The binder, a nanobody, covered a largely β-strand surface of a fibronectin type-III domain from human receptor-type tyrosine-protein phosphatase beta. Small polar side chains, charged groups and exposed backbone lay along this face and its adjoining loops.

Target sequence: VPDKVQGVSVSNSARSDYLRVSWVHATGDFDHYEVTIKNKNNFIQTKSIPKSENECVFVQLVPGRLYSVTVTTKSGQYEANEQGNGRTIPEPVKDLTLRN

Starting nanobody: EVQLVESGGGLVQPGGSLRLSCAASGVDLSYNTVGWFRQAPGKGREFVATHKSNDYDDRTNYADSVKGRFTISRDNAGNSVYLQMNSLRAEDTAVYYCLFLKISDSPDYRSRQYWGQGTQVTVSS

Structure prediction before any mutation:
């Protein structure tokens, strides 16, 4: 069974349609990562990420929405995963740009 | 230049306590993941604890082997992270490394992992 990743971090980079997912590389032998993002309304996307990488981004997301993220380390038929959460920024109020 | 400097390691008896410190320079630890990993002789690097804090997520994770015994914390003003280690066991013997994962704000740049040089913790009678 491969080691899971650690330190799964999710950032919206101050954007309403974007989340970046980063992690500390898994140790030991494994083939690659799979990163899955979902929200509570049945939205699901999965990306396959090479073992040499430790991050990926998701775009065209819904503003102001909480997403759950799972980073899975794959080794043949074995896997291990770790989770994180991130929220996209809400769209700005249309008639307010300099209130504070 | 980012530097992470660990301190507080040493020799302690089983059941004892130590507090590790990691002082950061060249980087602001706010809004980024900080953590601790360890490496025992002849073994791979092992996760111990992380604390992540951003505008929307403030979480602490521990390895199962240390839950209830270790506590990670972060100093708001001192740009430092700590690991309080209680009820130490022989299997906790390792070099402990401070981790800083700087997540990128730009699609053009990758996130970066920064590590300290480590501090030795030895749990032995």
């Amino acid at each position: 069974v491969p080691d899971k990743v650690q330190g799964v971090s999710v950032s919206n980079s101050a954007r309403s349609d974007y989340l970046r997912v980063s992690w500390v590389h898994a140790t030991g032998d494994f083939d690659h990562y799979e990163v899955t993002i979902k929200n509570k309304n049945n939205f699901i996307q999965t990306k396959s990420i090479p073992k040499s990488e430790n991050e990926c981004v998701f775009v065209q997301l819904v503003p102001g929405r909480l997403y759950s993220v799972t980073v899975t380390t794959k080794s043949g038929q074995y896997e291990a995963n770790e989770q994180g959460n991130g929220r996209t920024i809400p769209e700005p109020v249309k008639d307010l740009t300099l209130r504070n | 230049e980012v530097q992470l400097v660990e301190s507080g390691g040493g020799l302690v008896q089983p059941g004892g306590s130590l507090r590790l410190s990691c002082a950061a320079s060249g980087v602001d630890l706010s809004y980024n993941t900080v953590g601790w990993f360890r490496q025992a002789p002849g073994k791979g690097r092992e996760f111990v604890a992380t604390h992540k804090s951003n505008d929307y997520d403030d979480r602490t994770n521990y390895a199962d082997s240390v839950k209830g015994r270790f506590t990670i914390s972060r100093d708001n003003a001192g740009n430092s992270v700590y690991l309080q280690m209680n009820s130490l066991r022989a299997e906790d013997t390792a070099v402990y490394y401070c981790l800083f994962l700087k997540i990128s704000d730009s699609p053009d740049y990758r996130s970066r992992q920064y590590w300290g040089q480590g501090t030795q913790v030895t749990v032995s009678s």

All structures and binding changes described here came from computer prediction, with nothing measured in the lab. Residues are numbered sequentially along each chain, without an antibody numbering scheme. Every mutation was in the binder, and each mutant was built on and compared with the template, the best design up to that point.

## Mutant 1: N54S + D57H + R110L

In CDR2, binder N54 and D57 only grazed target V10 and N85, respectively, while R110 in CDR3 formed a salt bridge with target E53. The sequence containing N54S + D57H + R110L was predicted to bind more loosely. Its placement on the target was uncertain. Leucine cannot pair with a carboxylate, a plausible cost, though the CDR2 mutations may also have contributed.

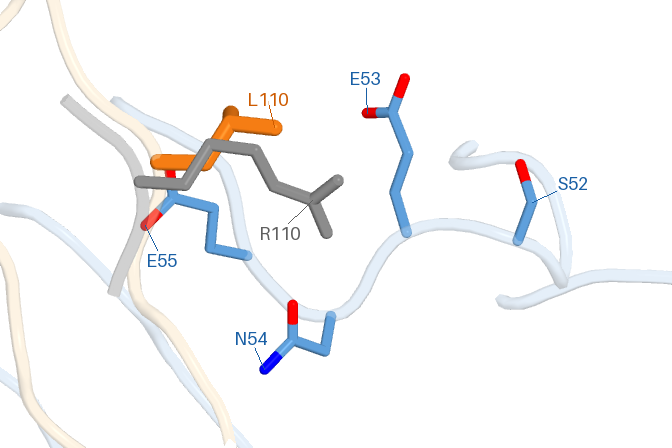
R110L beside target E53 and E55, with the old side chain gray, the new one orange and target residues blue. These views use one predicted model apiece and draw its polar contacts as dashes; some don't hold up in repeat predictions, and the text doesn't count them.

## Mutant 2: S106P

Binder S106, in CDR3, hydrogen-bonded through its backbone to target R20. In the predictions, S106P appeared to compromise binding, and no reliable complex emerged. Proline lacks an amide hydrogen and restricts the backbone, so it may have disturbed the loop shape behind that bond.

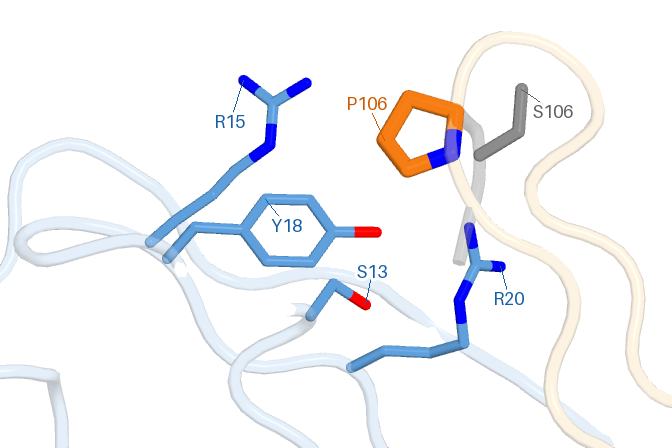
S106P with target R15, Y18 and R20.

## Mutant 3: S111G

S111 in CDR3 hydrogen-bonded to target S22 and E55, also engaging E55 through its backbone. With S111G, predicted binding weakened. The new contacts could not be established. Glycine removes the hydroxyl and adds flexibility, either of which could have loosened this polar attachment.

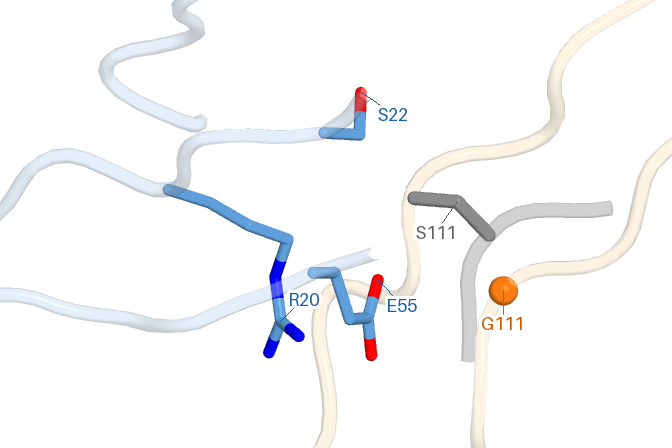
S111G with target R20, S22 and E55.

## Mutant 4: S104G

CDR3 residue S104 rested against target R20 and made a backbone hydrogen bond to it. The S104G variant was predicted to bind worse, without a well-defined position on the target. Glycine keeps the backbone groups, so lost side-chain contact or a floppier loop seemed the likelier cause.

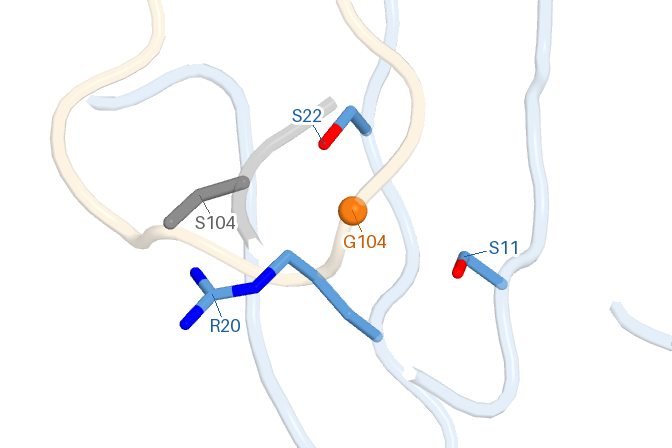
S104G, superimposed on the template's pose, with target S11, R20 and S22.

## Mutant 5: T33S + S104K + R110L

T33 in CDR1 lay against target G7 and hydrogen-bonded to target S9; binder S104 and R110 engaged target R20 and E53, respectively. The sequence containing T33S + S104K + R110L bound more loosely in the model, which could not place it dependably. It lost a methyl group, gained a positive charge near target R20 and gave up the salt-bridging arginine, costs that could not be separated.

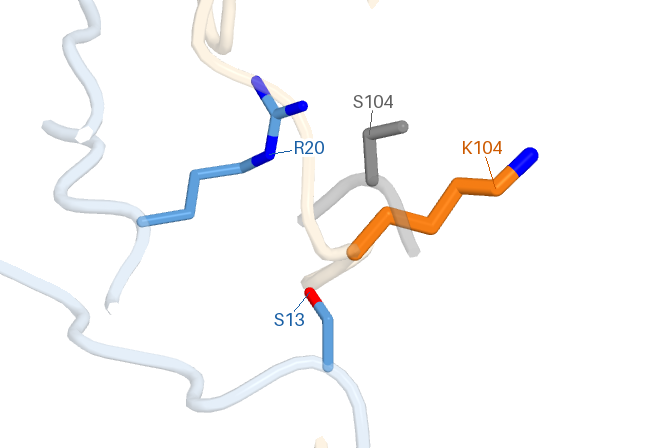
S104K, overlaid on the template's pose, with target S13 and R20.

## Mutant 6: S104D

This mutation again replaced the serine lying against target R20. Computationally, S104D appeared to impair binding. No trustworthy arrangement was found, although aspartate could in principle pair with arginine. Since glycine had also fared worse, serine's compact, neutral side chain may have suited this loop's shape.

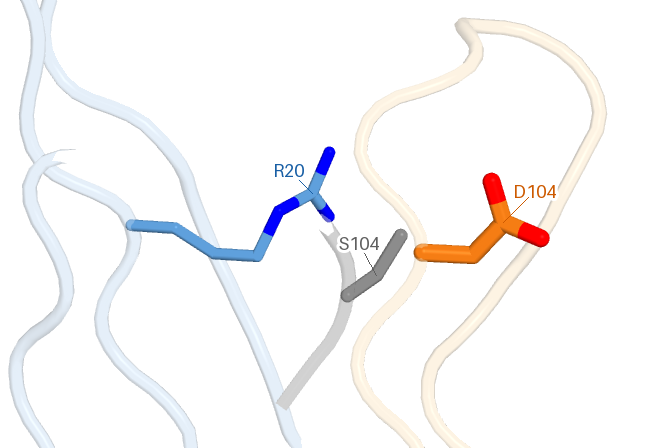
S104D with target R20.

## Mutant 7: R59H + S106W

R59 in CDR2 brushed target N85, and the backbone of binder S106 bonded to target R20. With R59H + S106W, modelled binding weakened and the docking became uncertain. Tryptophan, like proline before it, may have fitted this part of CDR3 poorly, but the histidine's share was unknown.

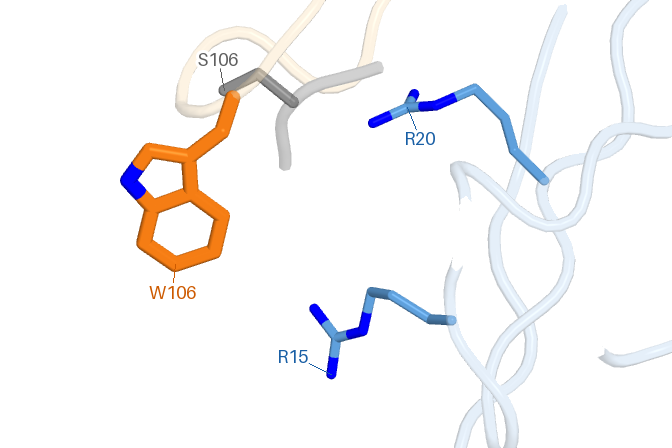
S106W, placed on the template's pose, with target R15 and R20.

## Mutant 8: D57T + R110P + S111V

Binder D57 lightly touched target N85, while binder R110 and S111 made polar contacts with target S22, E53 and E55. The D57T + R110P + S111V variant was expected to bind worse, and its contacts were unresolved. Neither proline nor valine has a hydrogen-bonding side chain, so the CDR3 mutations probably left this acidic patch poorly matched.

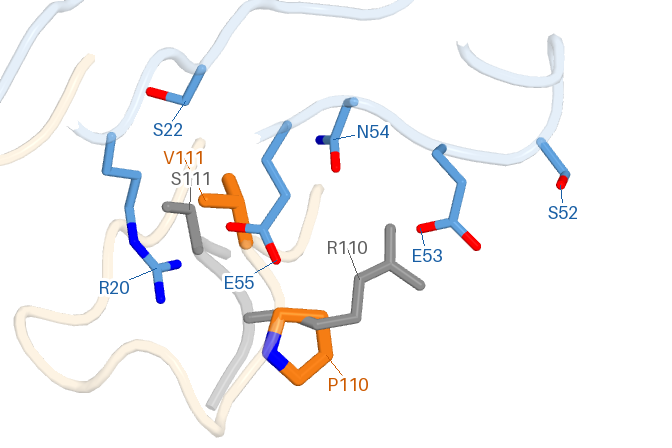
R110P + S111V with target S22, E53, N54 and E55.

## Mutant 9: Y56F + D105G + R110Y

Y56 in CDR2 leaned on target R87. In CDR3, D105 skimmed target S11 and S13, and R110 paired with target E53. The sequence containing Y56F + D105G + R110Y was predicted to bind less tightly, with no settled binding mode. Losing the arginine's charge was again a candidate cause, alongside the missing hydroxyl at 56 and extra flexibility at 105.

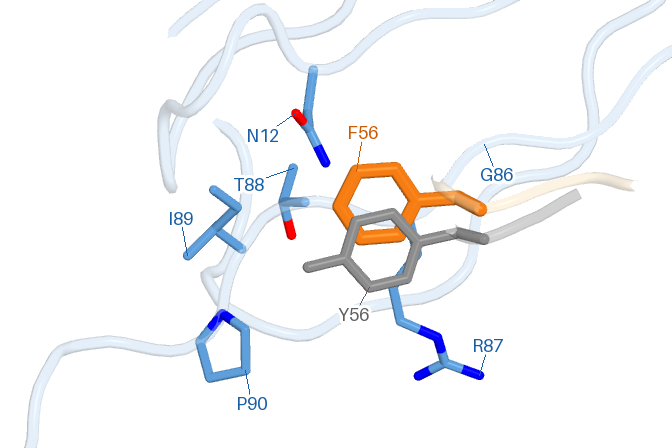
Y56F, superimposed on the template's pose, with target G86, R87 and T88.

## Mutant 10: L101T + Y109G

In CDR3, L101 sat against target S22 and W23, while Y109 had only marginal contact with target R20 and E55. In the calculations, L101T + Y109G appeared to reduce binding. The complex was too uncertain to interpret. Both mutations shrank a side chain, which may have removed interface packing or support for the loop.

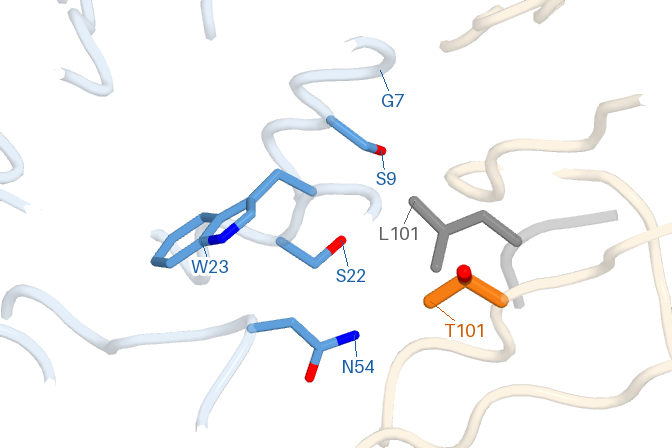
L101T with target S9, S22 and W23.

## Mutant 11: R110I

Here the arginine that bridged to target E53 was replaced on its own. With R110I, computed binding weakened, and the binder had no clear placement. This isolated a cost at position 110. Every replacement tried there was uncharged, consistent with a need for a positive group beside target E53 and E55.

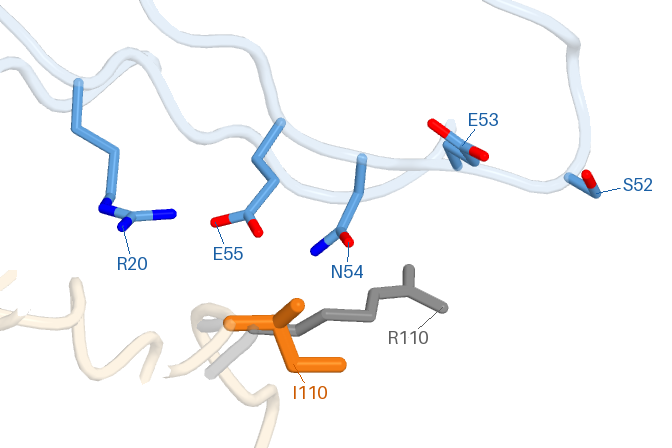
R110I with target E53, N54 and E55.

## Mutant 12: S111Y

This mutation replaced the serine bonded to target S22 and E55. The S111Y variant was predicted to bind worse and yielded no credible complex. Tyrosine carries its hydroxyl much farther from the backbone. Together with the glycine and valine mutants, this suggested that the site favored a hydroxyl on a short side chain.

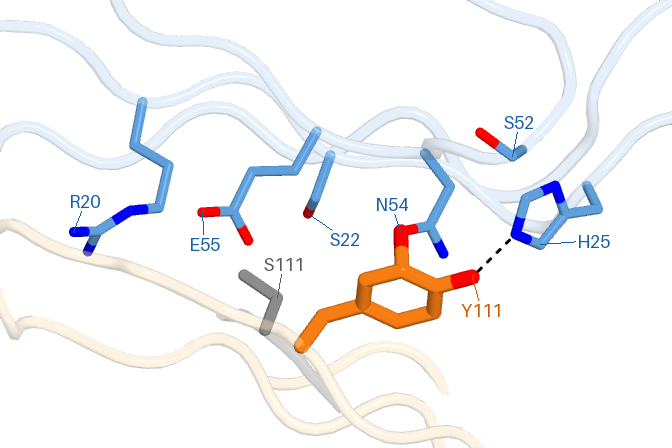
S111Y with target S22, N54 and E55.

## Mutant 13: K52N + D108Y

K52 in CDR2 hydrogen-bonded to the backbone of target V8, whereas D108 in CDR3 had no consistent target contact. The sequence containing K52N + D108Y was predicted to bind more tightly and became the template. N52 kept the bond to target V8, and Y108 likewise made no lasting contact. A short, neutral amide might satisfy that backbone more economically than a flexible lysine, but the contacts did not explain the gain or assign it to either mutation.

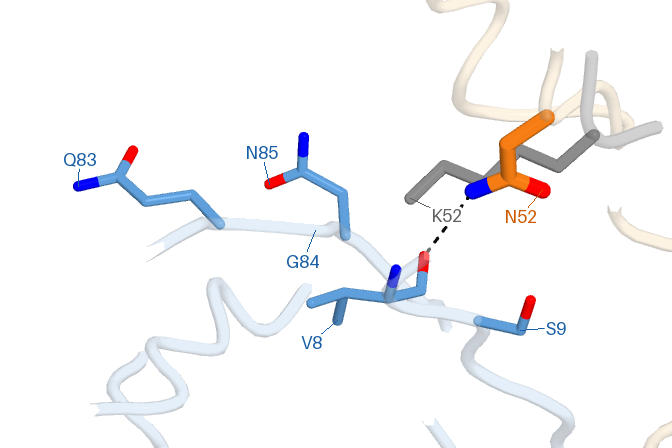
K52N with target V8, S9 and N85.

## Mutant 14: D55S + Y56L + I103V

In CDR2, D55 had no persistent target contact and Y56 lay against target R87. I103 in CDR3 covered target S9, V10, S11, R20 and S22. In the model, D55S + Y56L + I103V appeared to boost binding, so all three were carried forward.

Binder S55 still made no regular contact, while L56 touched target G86 as well as R87. V103 only skimmed the strands that isoleucine had covered, and binder S104 lost its backbone bond to target R20. Smaller side chains may have let the loops settle more comfortably, though the thinner CDR3 contacts offered no obvious explanation and no mutation was tested alone.

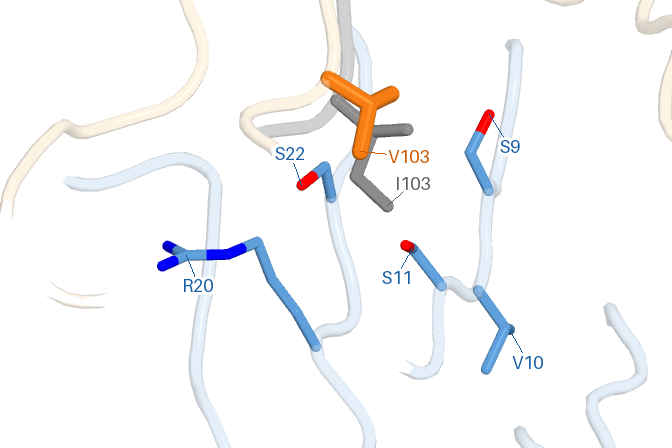
I103V with target S9, V10, S11, R20 and S22.

## Mutant 15: L101F

In this template, binder L101 contacted target S22, W23 and V24. With L101F, predicted binding improved greatly, and the mutant became the template.

F101 touched the same residues, probably covering the strand more fully with its broad ring. That reading fitted the poorer result of the earlier mutant carrying the smaller threonine. The interface also shifted elsewhere: binder T50 gained packing and a hydrogen bond with target Q6, and binder R59 came to rest on target Q83. Binder F37 and L56 lost contact with target V24 and R87, respectively, and R59 lost a salt bridge to target E82. The gain belonged to one mutation, but may have come partly through this reseating.

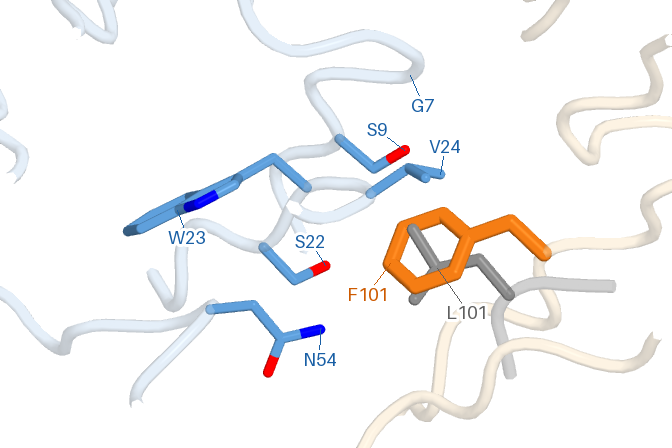
L101F with target S22, W23 and V24.

## Mutant 16: T50N + P107D + Y109W

T50 in CDR2 now lay against target Q6 and hydrogen-bonded to it. In CDR3, P107 grazed target R20 and Y109 bonded to it through the backbone. The T50N + P107D + Y109W variant was predicted to bind far worse and was not kept. Its binding mode could not be determined. Asparagine may have spoiled the fit with target Q6, while removing proline and enlarging residue 109 may have reshaped CDR3.

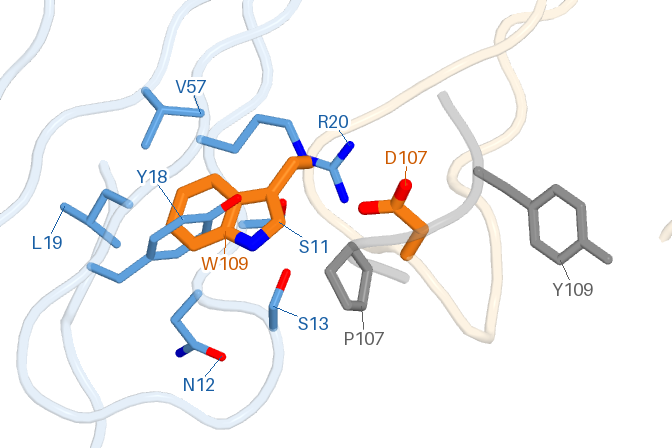
P107D + Y109W, overlaid on the template's pose, with target S13, Y18 and R20.

## What the predictions favored

The best design was mutant 15, carrying K52N + D55S + Y56L + L101F + I103V + D108Y. It was predicted to bind far better than the start, with a confidently modelled interface.

Final nanobody: EVQLVESGGGLVQPGGSLRLSCAASGVDLSYNTVGWFRQAPGKGREFVATHNSNSLDDRTNYADSVKGRFTISRDNAGNSVYLQMNSLRAEDTAVYYCLFFKVSDSPYYRSRQYWGQGTQVTVSS

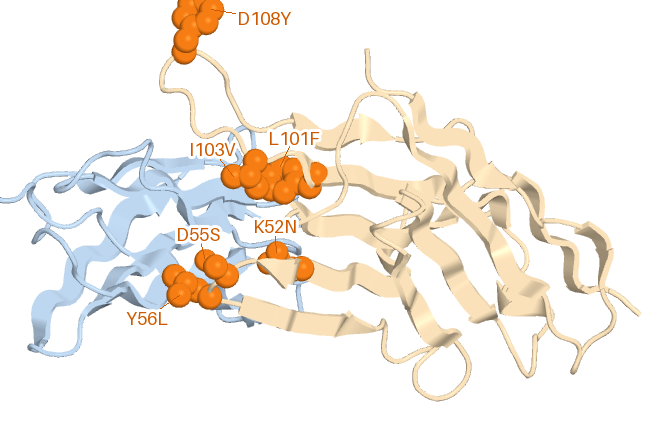
The final complex, with the target pale blue, the binder pale orange and the mutated side chains as orange spheres.

The predictions favored an aromatic ring at binder position 101 over target S22, W23 and V24, the clearest single gain. They also favored arginine at 110 for target E53, serine at 111 for target S22, and serines at 104 and 106. In the final model, the backbone of that CDR3 stretch bonded to target S11, S13 and R20.

Elsewhere, short polar side chains met the target's exposed polar groups: binder T50 and N61 engaged target Q6, N52 the backbone of target V8, and D57 target N85. Moderate hydrophobic residues, binder L56 and V103, lay against target N85 and G86 and against target S9, respectively. None of these was tested in isolation.

The predictions argued against removing the charge at 110, replacing serine 111 with a larger or smaller residue, putting glycine or a charge at 104, or introducing proline at 106.